The target is an antitoxin VbhA domain-containing protein from Acidovorax, possibly just one domain of it. Its site combines helical surfaces with adjoining loops, and the binder is an antibody Fv.

Target sequence: MDAALRERTREAMAQTDAIFALEGFEPTPESRVVNAAILDGRVTIPQLIAEMSGYVREHKTMSGFVESRSWASCTHG

Starting design: VH: EVKLLESGGGLVKPGGSLKLSCTASGITLSSNAMSWVRQIPEKRLEWVASINKAGITSYPDSVAGRFTISRDNVRNILYLQMSSLRSEDTALYYCARLQKGGYWGQGTLVTVSS VL: DIVMTQAAFSNPVTLGTSASISCRSTKSLLFQNYGFGLYWYLQKPGQSPQLLIYQGFYRDSGVPNRFSSSGSGTDFTLRISRVEAEDVGVYYCAQLLQRPYTFGGGTKLEIK

A model of the two together, with the target as the first chain:
């Protein structure tokens, strides 16, 4: 993802968060981790959807999903 | 402790008007997205109006143009102005915060009948 | 409009056993790449609805951890482990992702 596209995407995510907050939605720590991984190219949206579906089928819950993902942590430290 | 108390329901003829009130305590209405939801007993719930934190209102097509949600931020009261009432509007009307920290009042009954 | 579909009745359950209540939406409720615009409410007999689950799977304050929710975008399940007598009532799913907000028809949980 080139730098200009990454920055436009970050701004769109922030604007969307602000709009939904007016409706009473809460941003969550898990959503922030997922968004960061998308922006860094560590996961794609189609991959995320497929992994969420598989996790729910196996575990019958979303609890622990983000913590279990190899892409959830930043390895470029 | 959150409390929401609806009032202003009653019997009204078709084509009539009625204004519902929801007195709130333990919650600041201007800091929350607030809604009116109606229910015929043992029947489904139907969303009828919302006002968000910025004061932007929204309605389903079934009531758009006939119902108006508003709030008095000083007195902490949520309103639903209903006009051109129809028999299909007969229901128990709840004042509610639907999102996290959700709370629903006890409801006020509106009966639209000849 | 997003249609939310629930069966009107669950199978009656024995106290202390598990129950599952299903909900389907006609459109994905995925919210901000994680979580869902899905909510679960319980209406106990003679009472107003109360919030159980917000944003797909988060329990509201004071809701026991025996309530859990799972979902895959359009198919959602509320699970109640160790059902108690006070869990009797009608369970509604709802979507608050887009206007108009819509509720499922409700699923009545009964104790055998």
């Amino acid at each position: 993802m080139d730098a200009a596209l990454r920055e436009r995407t970050r701004e769109a995510m922030a604007q969307t968060d602000a709009i939904f907050a007016l409706e009473g939605f809460e941003p969550t720590p898990e959503s922030r981790v997922v968004n960061a991984a998308i922006l860094d190219g560590r996961v794609t949206i189609p991959q995320l959807i497929a992994e969420m579906s598989g996790y729910v089928r196996e575990h019958k819950t979303m609890s622990g999903f983000v913590e279990s993902r190899s892409w959830a942590s930043c390895t470029h430290g | 402790e959150v409390k929401l108390l609806e009032s202003g329901g009653g019997l009204v003829k078709p084509g009539g008007s009625l204004k519902l009130s929801c007195t709130a305590s333990g919650i600041t209405l201007s800091s929350n997205a607030m809604s009116w939801v109606r229910q015929i007993p043992e029947k489904r719930l139907e969303w009828v109006a919302s006002i968000n934190k910025a004061g932007i209102t929204s309605y389903p097509d079934s009531v758009a143009g006939r119902f108006t949600i508003s709030r008095d931020n000083v007195r902490n009261i949520l309103y639903l102005q209903m006009s051109s009432l129809r028999s299909e509007d007969t229901a128990l009307y709840y004042c509610a915060r639907l999102q996290k920290g959700g709370y629903w009042g006890q409801g006020t009954l509106v009966t639209v009948s000849s | 409009d997003i249609v939310m579909t629930q069966a009107a009745f669950s199978n009656p359950v024995t106290l202390g056993t598990s129950a599952s209540i299903s909900c389907r939406s006609t459109k994905s409720l995925l919210f901000q790449n994680y979580g869902f615009g899905l909510y679960w409410y319980l209406q106990k007999p003679g009472q107003s609805p109360q919030l159980l689950i917000y944003q797909g799977f988060y329990r509201d304050s004071g809701v026991p951890n025996r309530f859990s929710s799972s979902g895959s975008g359009t198919d959602f399940t509320l699970r109640i482990s160790r059902v108690e007598a006070e869990d009797v009532g009608v369970y509604y799913c709802a979507q608050l992702l887009q206007r108009p907000y819509t509720f499922g028809g409700g699923t009545k949980l009964e104790i055998k």

All structures and outcomes here come from computation, with no assay behind them. Numbering is sequential along each chain. Each mutant is built on and compared with the baseline, the best design so far.

## Light-chain Q32I

Light-chain Gln32 rests against target Thr16 and Asp17 and hydrogen-bonds to the latter. Scoring of Q32I places its predicted binding level with the baseline, so it is not kept. The pose shifts, and Ile32 meets target Ile49 and Met52, apparently an even trade of polar contact for hydrophobic packing.

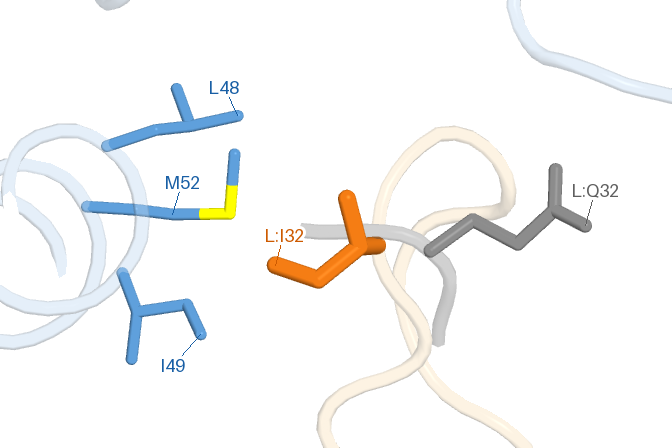
Light-chain Q32I near target Leu48, Ile49 and Met52, with the old binder laid onto the new pose, the old side chain gray, the new one orange and target residues blue. In every panel, a dashed line is a polar contact in that particular model; the text goes by what most predictions agree on, which may be fewer bonds.

## Heavy-chain A33Y

Heavy-chain Ala33 touches target Glu23. With A33Y present, the binder's hold is predicted to loosen greatly, and the baseline stands. Tyr33 still touches Glu23, but heavy-chain Asn52 loses its packing there, and packing on target Glu26 gives way to a salt bridge. The ring may crowd its neighbours in this pose.

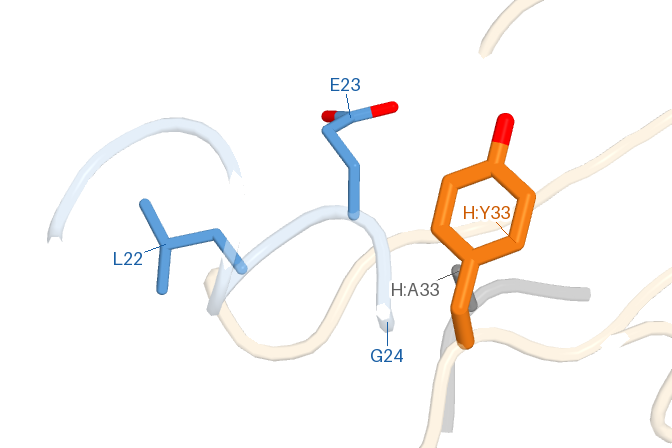
Heavy-chain A33Y beside target Leu22, Glu23 and Gly24.

## Light-chain Q32I/G37L

Light-chain Gln32 contacts target Thr16 and Asp17, while light-chain Gly37 only grazes target Phe25. The predicted consequence of Q32I/G37L is strengthened binding, and this becomes the baseline.

The pose shifts, setting Ile32 against target Leu48, Ile49 and Met52, and Leu37 against target Phe20 and Phe25. Since Q32I alone is neutral, Leu37 appears to make the difference in this pairing, probably by covering aromatic surface that glycine cannot reach.

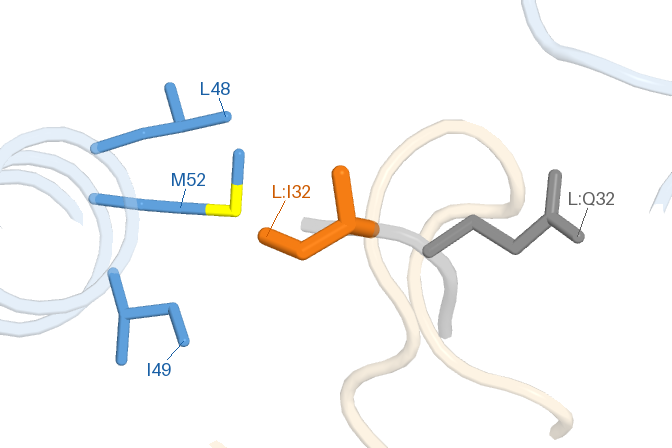
Light-chain Q32I by target Leu48, Ile49 and Met52, with the old binder laid onto the new pose.

## Light-chain F36W/L37I

Light-chain Phe36 lies against target Val56, and light-chain Leu37 against target Phe20 and Phe25. Relative to the baseline, F36W/L37I is predicted to bind about the same and is set aside. Trp36 adds target Met62, while Ile37 keeps only Phe25. A gain may offset a loss, or neither change may matter much.

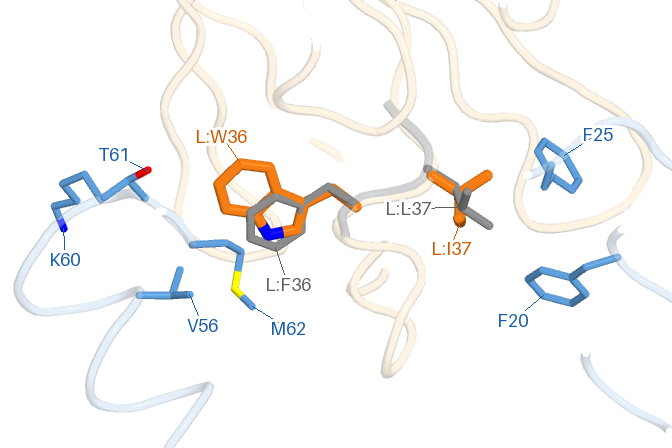
Light-chain F36W/L37I among target Phe20, Phe25, Val56 and Met62.

## Heavy-chain K53M / light-chain F31Y

Heavy-chain Lys53 packs against and hydrogen-bonds to target Ala21 and Leu22, and light-chain Phe31 touches target Thr16 and Phe20. Computed binding for K53M/F31Y comes out level with the baseline, which stays. Met53 loses Ala21 but keeps Leu22, including a backbone-to-backbone bond that needs no particular side chain. Tyr31 repeats the old ring's contacts, so the interface probably changes too little to matter.

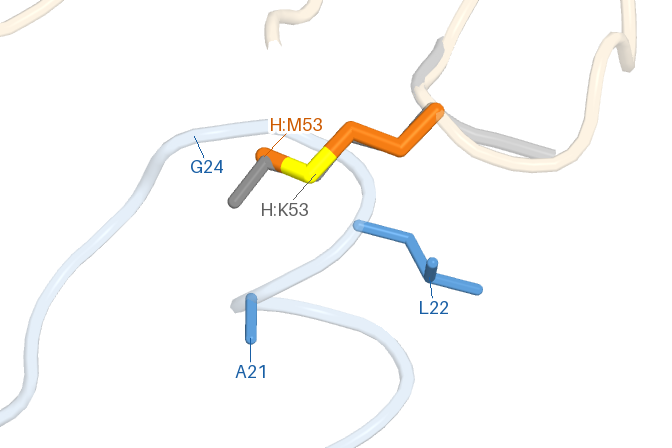
Heavy-chain K53M next to target Ala21, Leu22 and Gly24.

## Light-chain R99Y

Light-chain Arg99 forms a salt bridge with target Glu23. With R99Y in place, the binder's grip is expected to hold steady, and the change is not adopted. Tyr99 hydrogen-bonds to the same glutamate, suggesting that a positive charge is dispensable here.

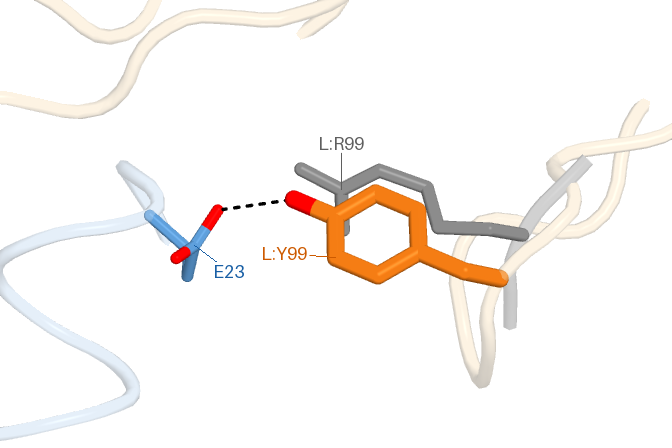
Light-chain R99Y with target Glu23.

## Light-chain Y34I/F57S

Light-chain Tyr34 hydrogen-bonds to target Asp17 and nestles among Phe20, Phe25, Glu26 and Pro27. Light-chain Phe57 leans on target Thr61 and Met62. The modelled consequence of Y34I/F57S is greatly weakened binding, so both changes are dropped. Ile34 reaches only Phe20, and Ser57 has no lasting contact. Losing either ring could explain the result.

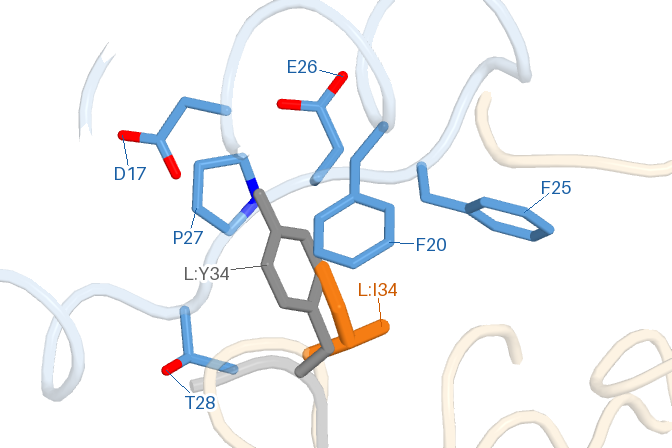
Light-chain Y34I amid target Asp17, Phe20, Phe25, Glu26 and Pro27.

## Light-chain L30F/Y34L

Light-chain Leu30 touches target Met52, while light-chain Tyr34 links target Asp17 and Phe20 to the Phe25 loop. Relative to the baseline, L30F/Y34L is predicted to bind far worse and is discarded. Leu34 retains much of the packing but loses target Asp17 and Pro27. Phe30 finds no steady partner, and light-chain Ile32 leaves target Leu48 and Ile49. The cost could lie in the missing tyrosine, a poorly fitting Phe30, or both.

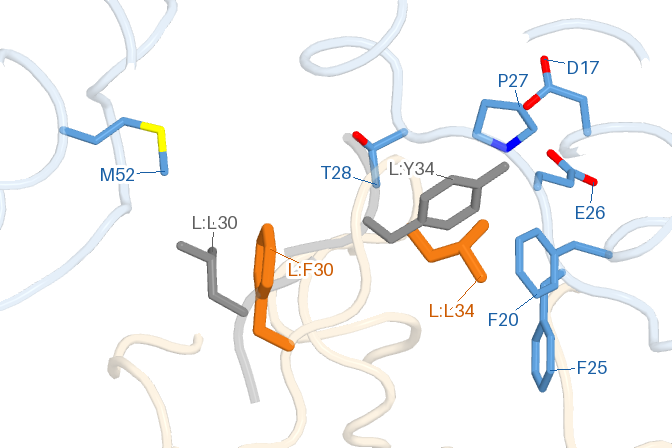
Light-chain L30F/Y34L with target Asp17, Phe20, Phe25, Pro27 and Met52.

## Light-chain L37N

Light-chain Leu37 covers target Phe20 and Phe25. Scoring of L37N puts its predicted binding far below the baseline, so leucine stays. Asn37 only brushes Phe25. The two side chains are similar in size, which suggests that these rings need a nonpolar partner, consistent with isoleucine being tolerated earlier.

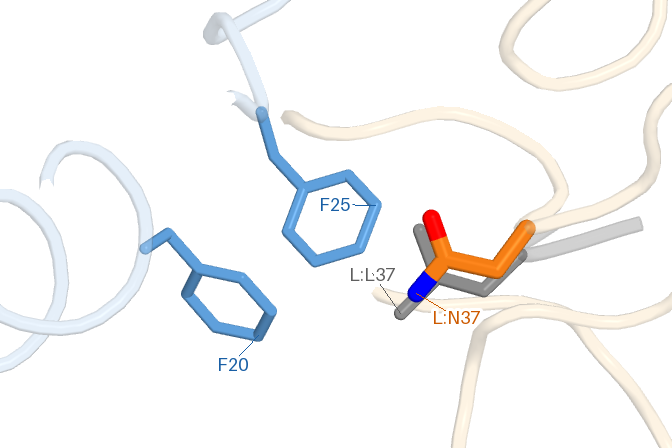
Light-chain L37N beside target Phe20 and Phe25.

## Heavy-chain A33Y / light-chain F57D

Heavy-chain Ala33 sits against target Glu23, and light-chain Phe57 against target Thr61 and Met62. Provided A33Y/F57D is present, the binder's hold is predicted to tighten, and both changes enter the baseline.

Tyr33 keeps the Glu23 contact, while Asp57 hydrogen-bonds to Thr61. A polar partner may suit that loop better than a ring does. However, the earlier A33Y mutant belongs to a different pose, so tyrosine may now behave differently, and neither change can take sole credit.

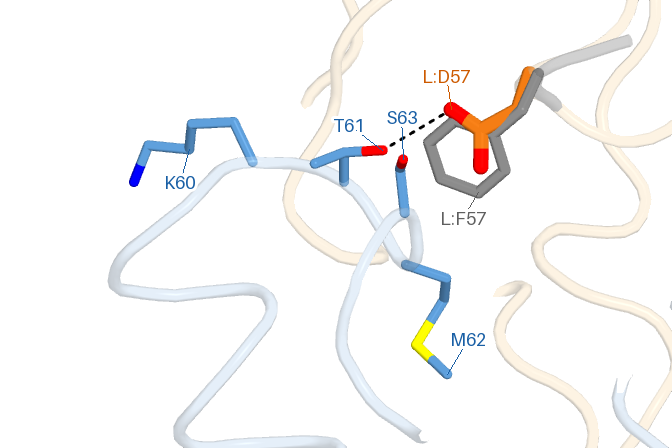
Light-chain F57D near target Lys60, Thr61, Met62 and Ser63.

## Light-chain N33G/Y34I

Light-chain Asn33 hydrogen-bonds to target Thr28 and Asn35 and touches Ser31 and Val34. Light-chain Tyr34 still engages target Asp17, Phe20 and the Phe25 loop. The computed consequence of N33G/Y34I is much weaker binding, leaving the baseline unchanged. No reliable pose emerges, so contacts cannot explain the result, though this is another poor outcome involving the loss of Tyr34.

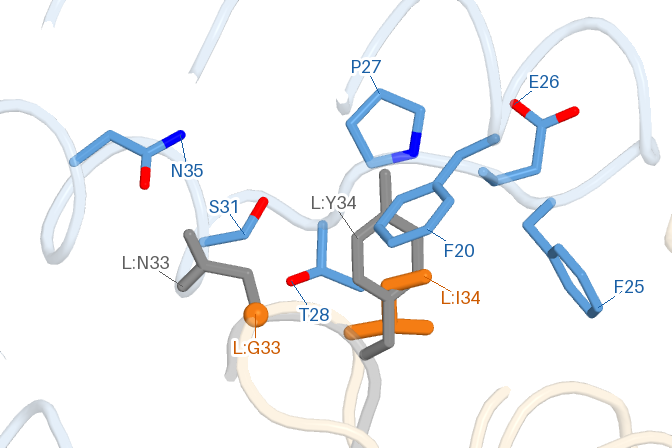
Light-chain N33G/Y34I with target Phe20, Phe25, Thr28, Ser31 and Asn35.

## Heavy-chain Q99Y / light-chain G35Q

Heavy-chain Gln99 hydrogen-bonds to the backbone of target Glu23 and lies along Gly24 and Phe25. Light-chain Gly35 skims target Thr28 and Met62. Relative to the baseline, Q99Y/G35Q is expected to bind far worse and is not kept. The pose is too uncertain to interpret. Both changes add bulk, so crowding is plausible but unproven.

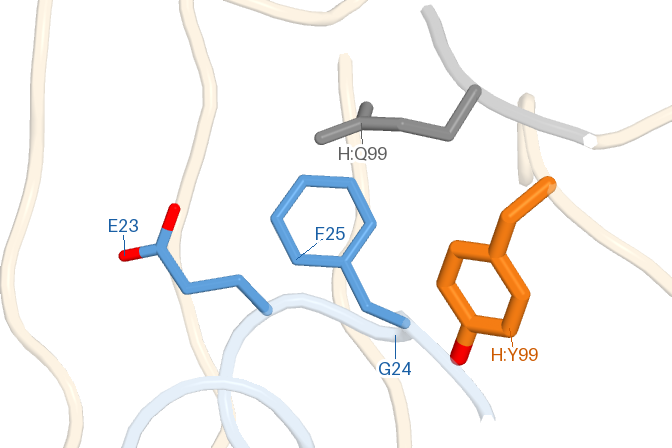
Heavy-chain Q99Y with target Glu23, Gly24 and Phe25.

## Light-chain D57T

Light-chain Asp57 hydrogen-bonds to target Thr61. Scoring of D57T places its modelled binding below the baseline, so aspartate remains. Thr57 makes no persistent contact, and light-chain Leu30 loses target Val56. The carboxylate probably reaches a partner that threonine's shorter side chain cannot.

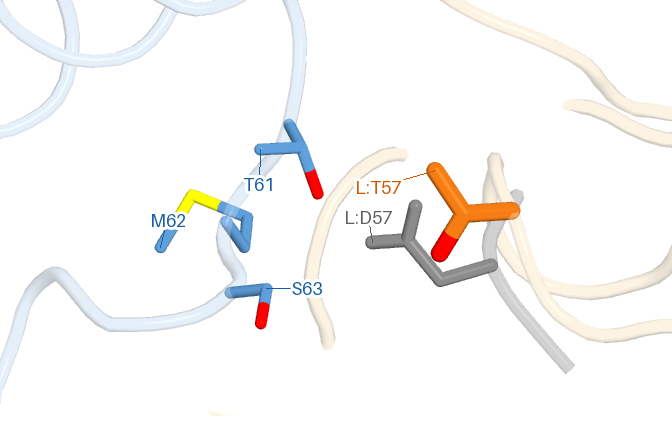
Light-chain D57T near target Thr61, Met62 and Ser63.

## Heavy-chain L98I

Heavy-chain Leu98 has no consistent contact with the target. With L98I present, the predicted hold stays about the same, and leucine is retained. Ile98 is equally uninvolved, which likely explains why this conservative change has so little effect.

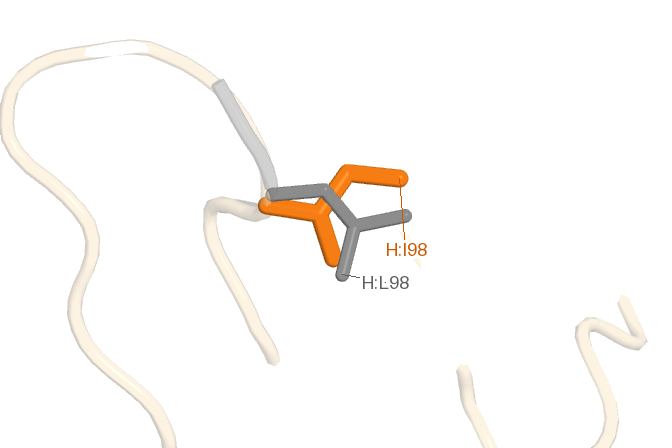
Heavy-chain L98I, with no target residue close enough to draw.

## Light-chain R99L

Light-chain Arg99 pairs with the charge of target Glu23. The predicted consequence of R99L is preserved binding, and the baseline stands. Leu99 makes no stable contact with the target. Together with R99Y, this suggests that the salt bridge adds little, perhaps because pairing the charges barely repays the cost of removing their water.

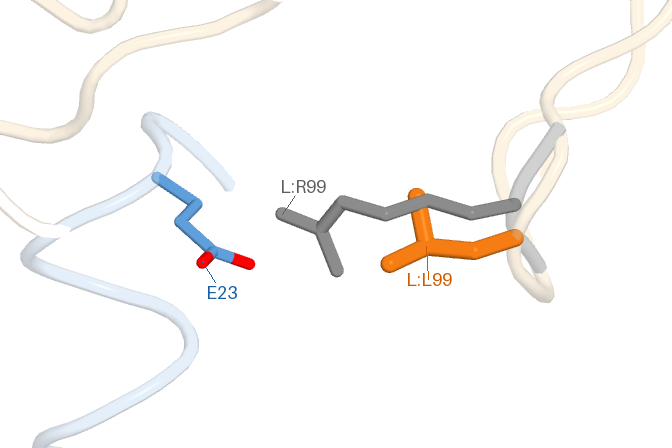
Light-chain R99L with target Glu23.

## Light-chain F36R

Light-chain Phe36 rests on target Val56. Relative to the baseline, F36R is predicted to bind better and is carried forward. Arg36 still packs against Val56, presumably through its aliphatic stem. Light-chain Leu30 gains target Ser53, and light-chain Asp57 adds a hydrogen bond to the backbone of target Met62. Arginine forms no salt bridge with the target, so the benefit may come from settling these nearby contacts.

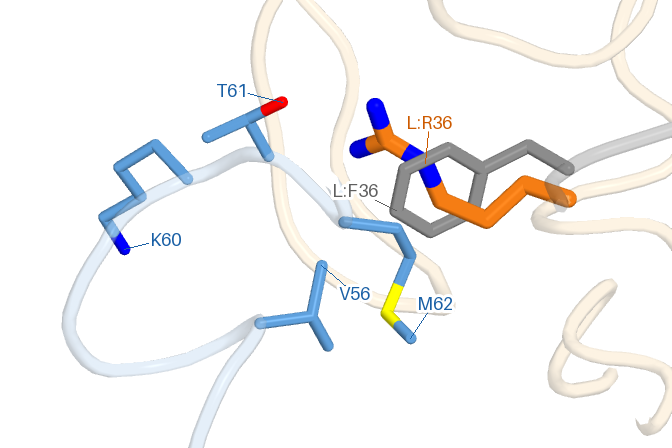
Light-chain F36R near target Val56, Lys60, Thr61 and Met62.

## What the target wants

The best design carries heavy-chain A33Y and light-chain Q32I/F36R/G37L/F57D, and is predicted to bind far better than the start.

Final design: VH: EVKLLESGGGLVKPGGSLKLSCTASGITLSSNYMSWVRQIPEKRLEWVASINKAGITSYPDSVAGRFTISRDNVRNILYLQMSSLRSEDTALYYCARLQKGGYWGQGTLVTVSS VL: DIVMTQAAFSNPVTLGTSASISCRSTKSLLFINYGRLLYWYLQKPGQSPQLLIYQGDYRDSGVPNRFSSSGSGTDFTLRISRVEAEDVGVYYCAQLLQRPYTFGGGTKLEIK

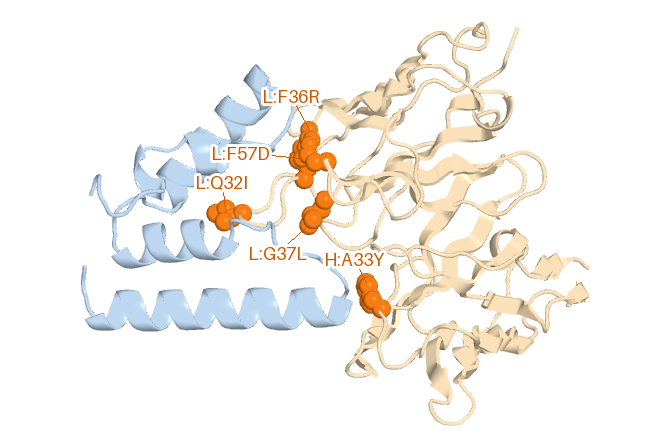
The whole final complex, with the target pale blue, the binder pale orange and side chains that differ from the start as orange spheres.

The predictions favor an interface built around the first light-chain binding loop. The clearest preference is for a hydrophobic side chain, such as leucine, at light-chain position 37 against target Phe20 and Phe25. Light-chain Tyr34 touches the same rings while bonding to target Asp17. Every mutant replacing it fares far worse, although each carries a second change. Light-chain Leu30 and Ile32 supply aliphatic packing along the target helix from Leu48 to Val56.

Around target Val56, Thr61 and Met62, the predictions favor arginine over phenylalanine at light-chain position 36, and a hydrogen-bonding aspartate at light-chain position 57. Heavy-chain Asn52, Lys53 and Gln99 provide hydrogen bonds to target Ala21 through Glu23, though methionine is tolerated in place of Lys53. Light-chain position 99 accepts charged, aromatic or aliphatic side chains.

The predictions argue against asparagine at light-chain position 37, threonine at light-chain position 57, and enlarging heavy-chain Gln99 and light-chain Gly35 together. Heavy-chain Tyr33 is costly in the starting design yet present in the best one, so it is supported only alongside the accompanying light-chain changes.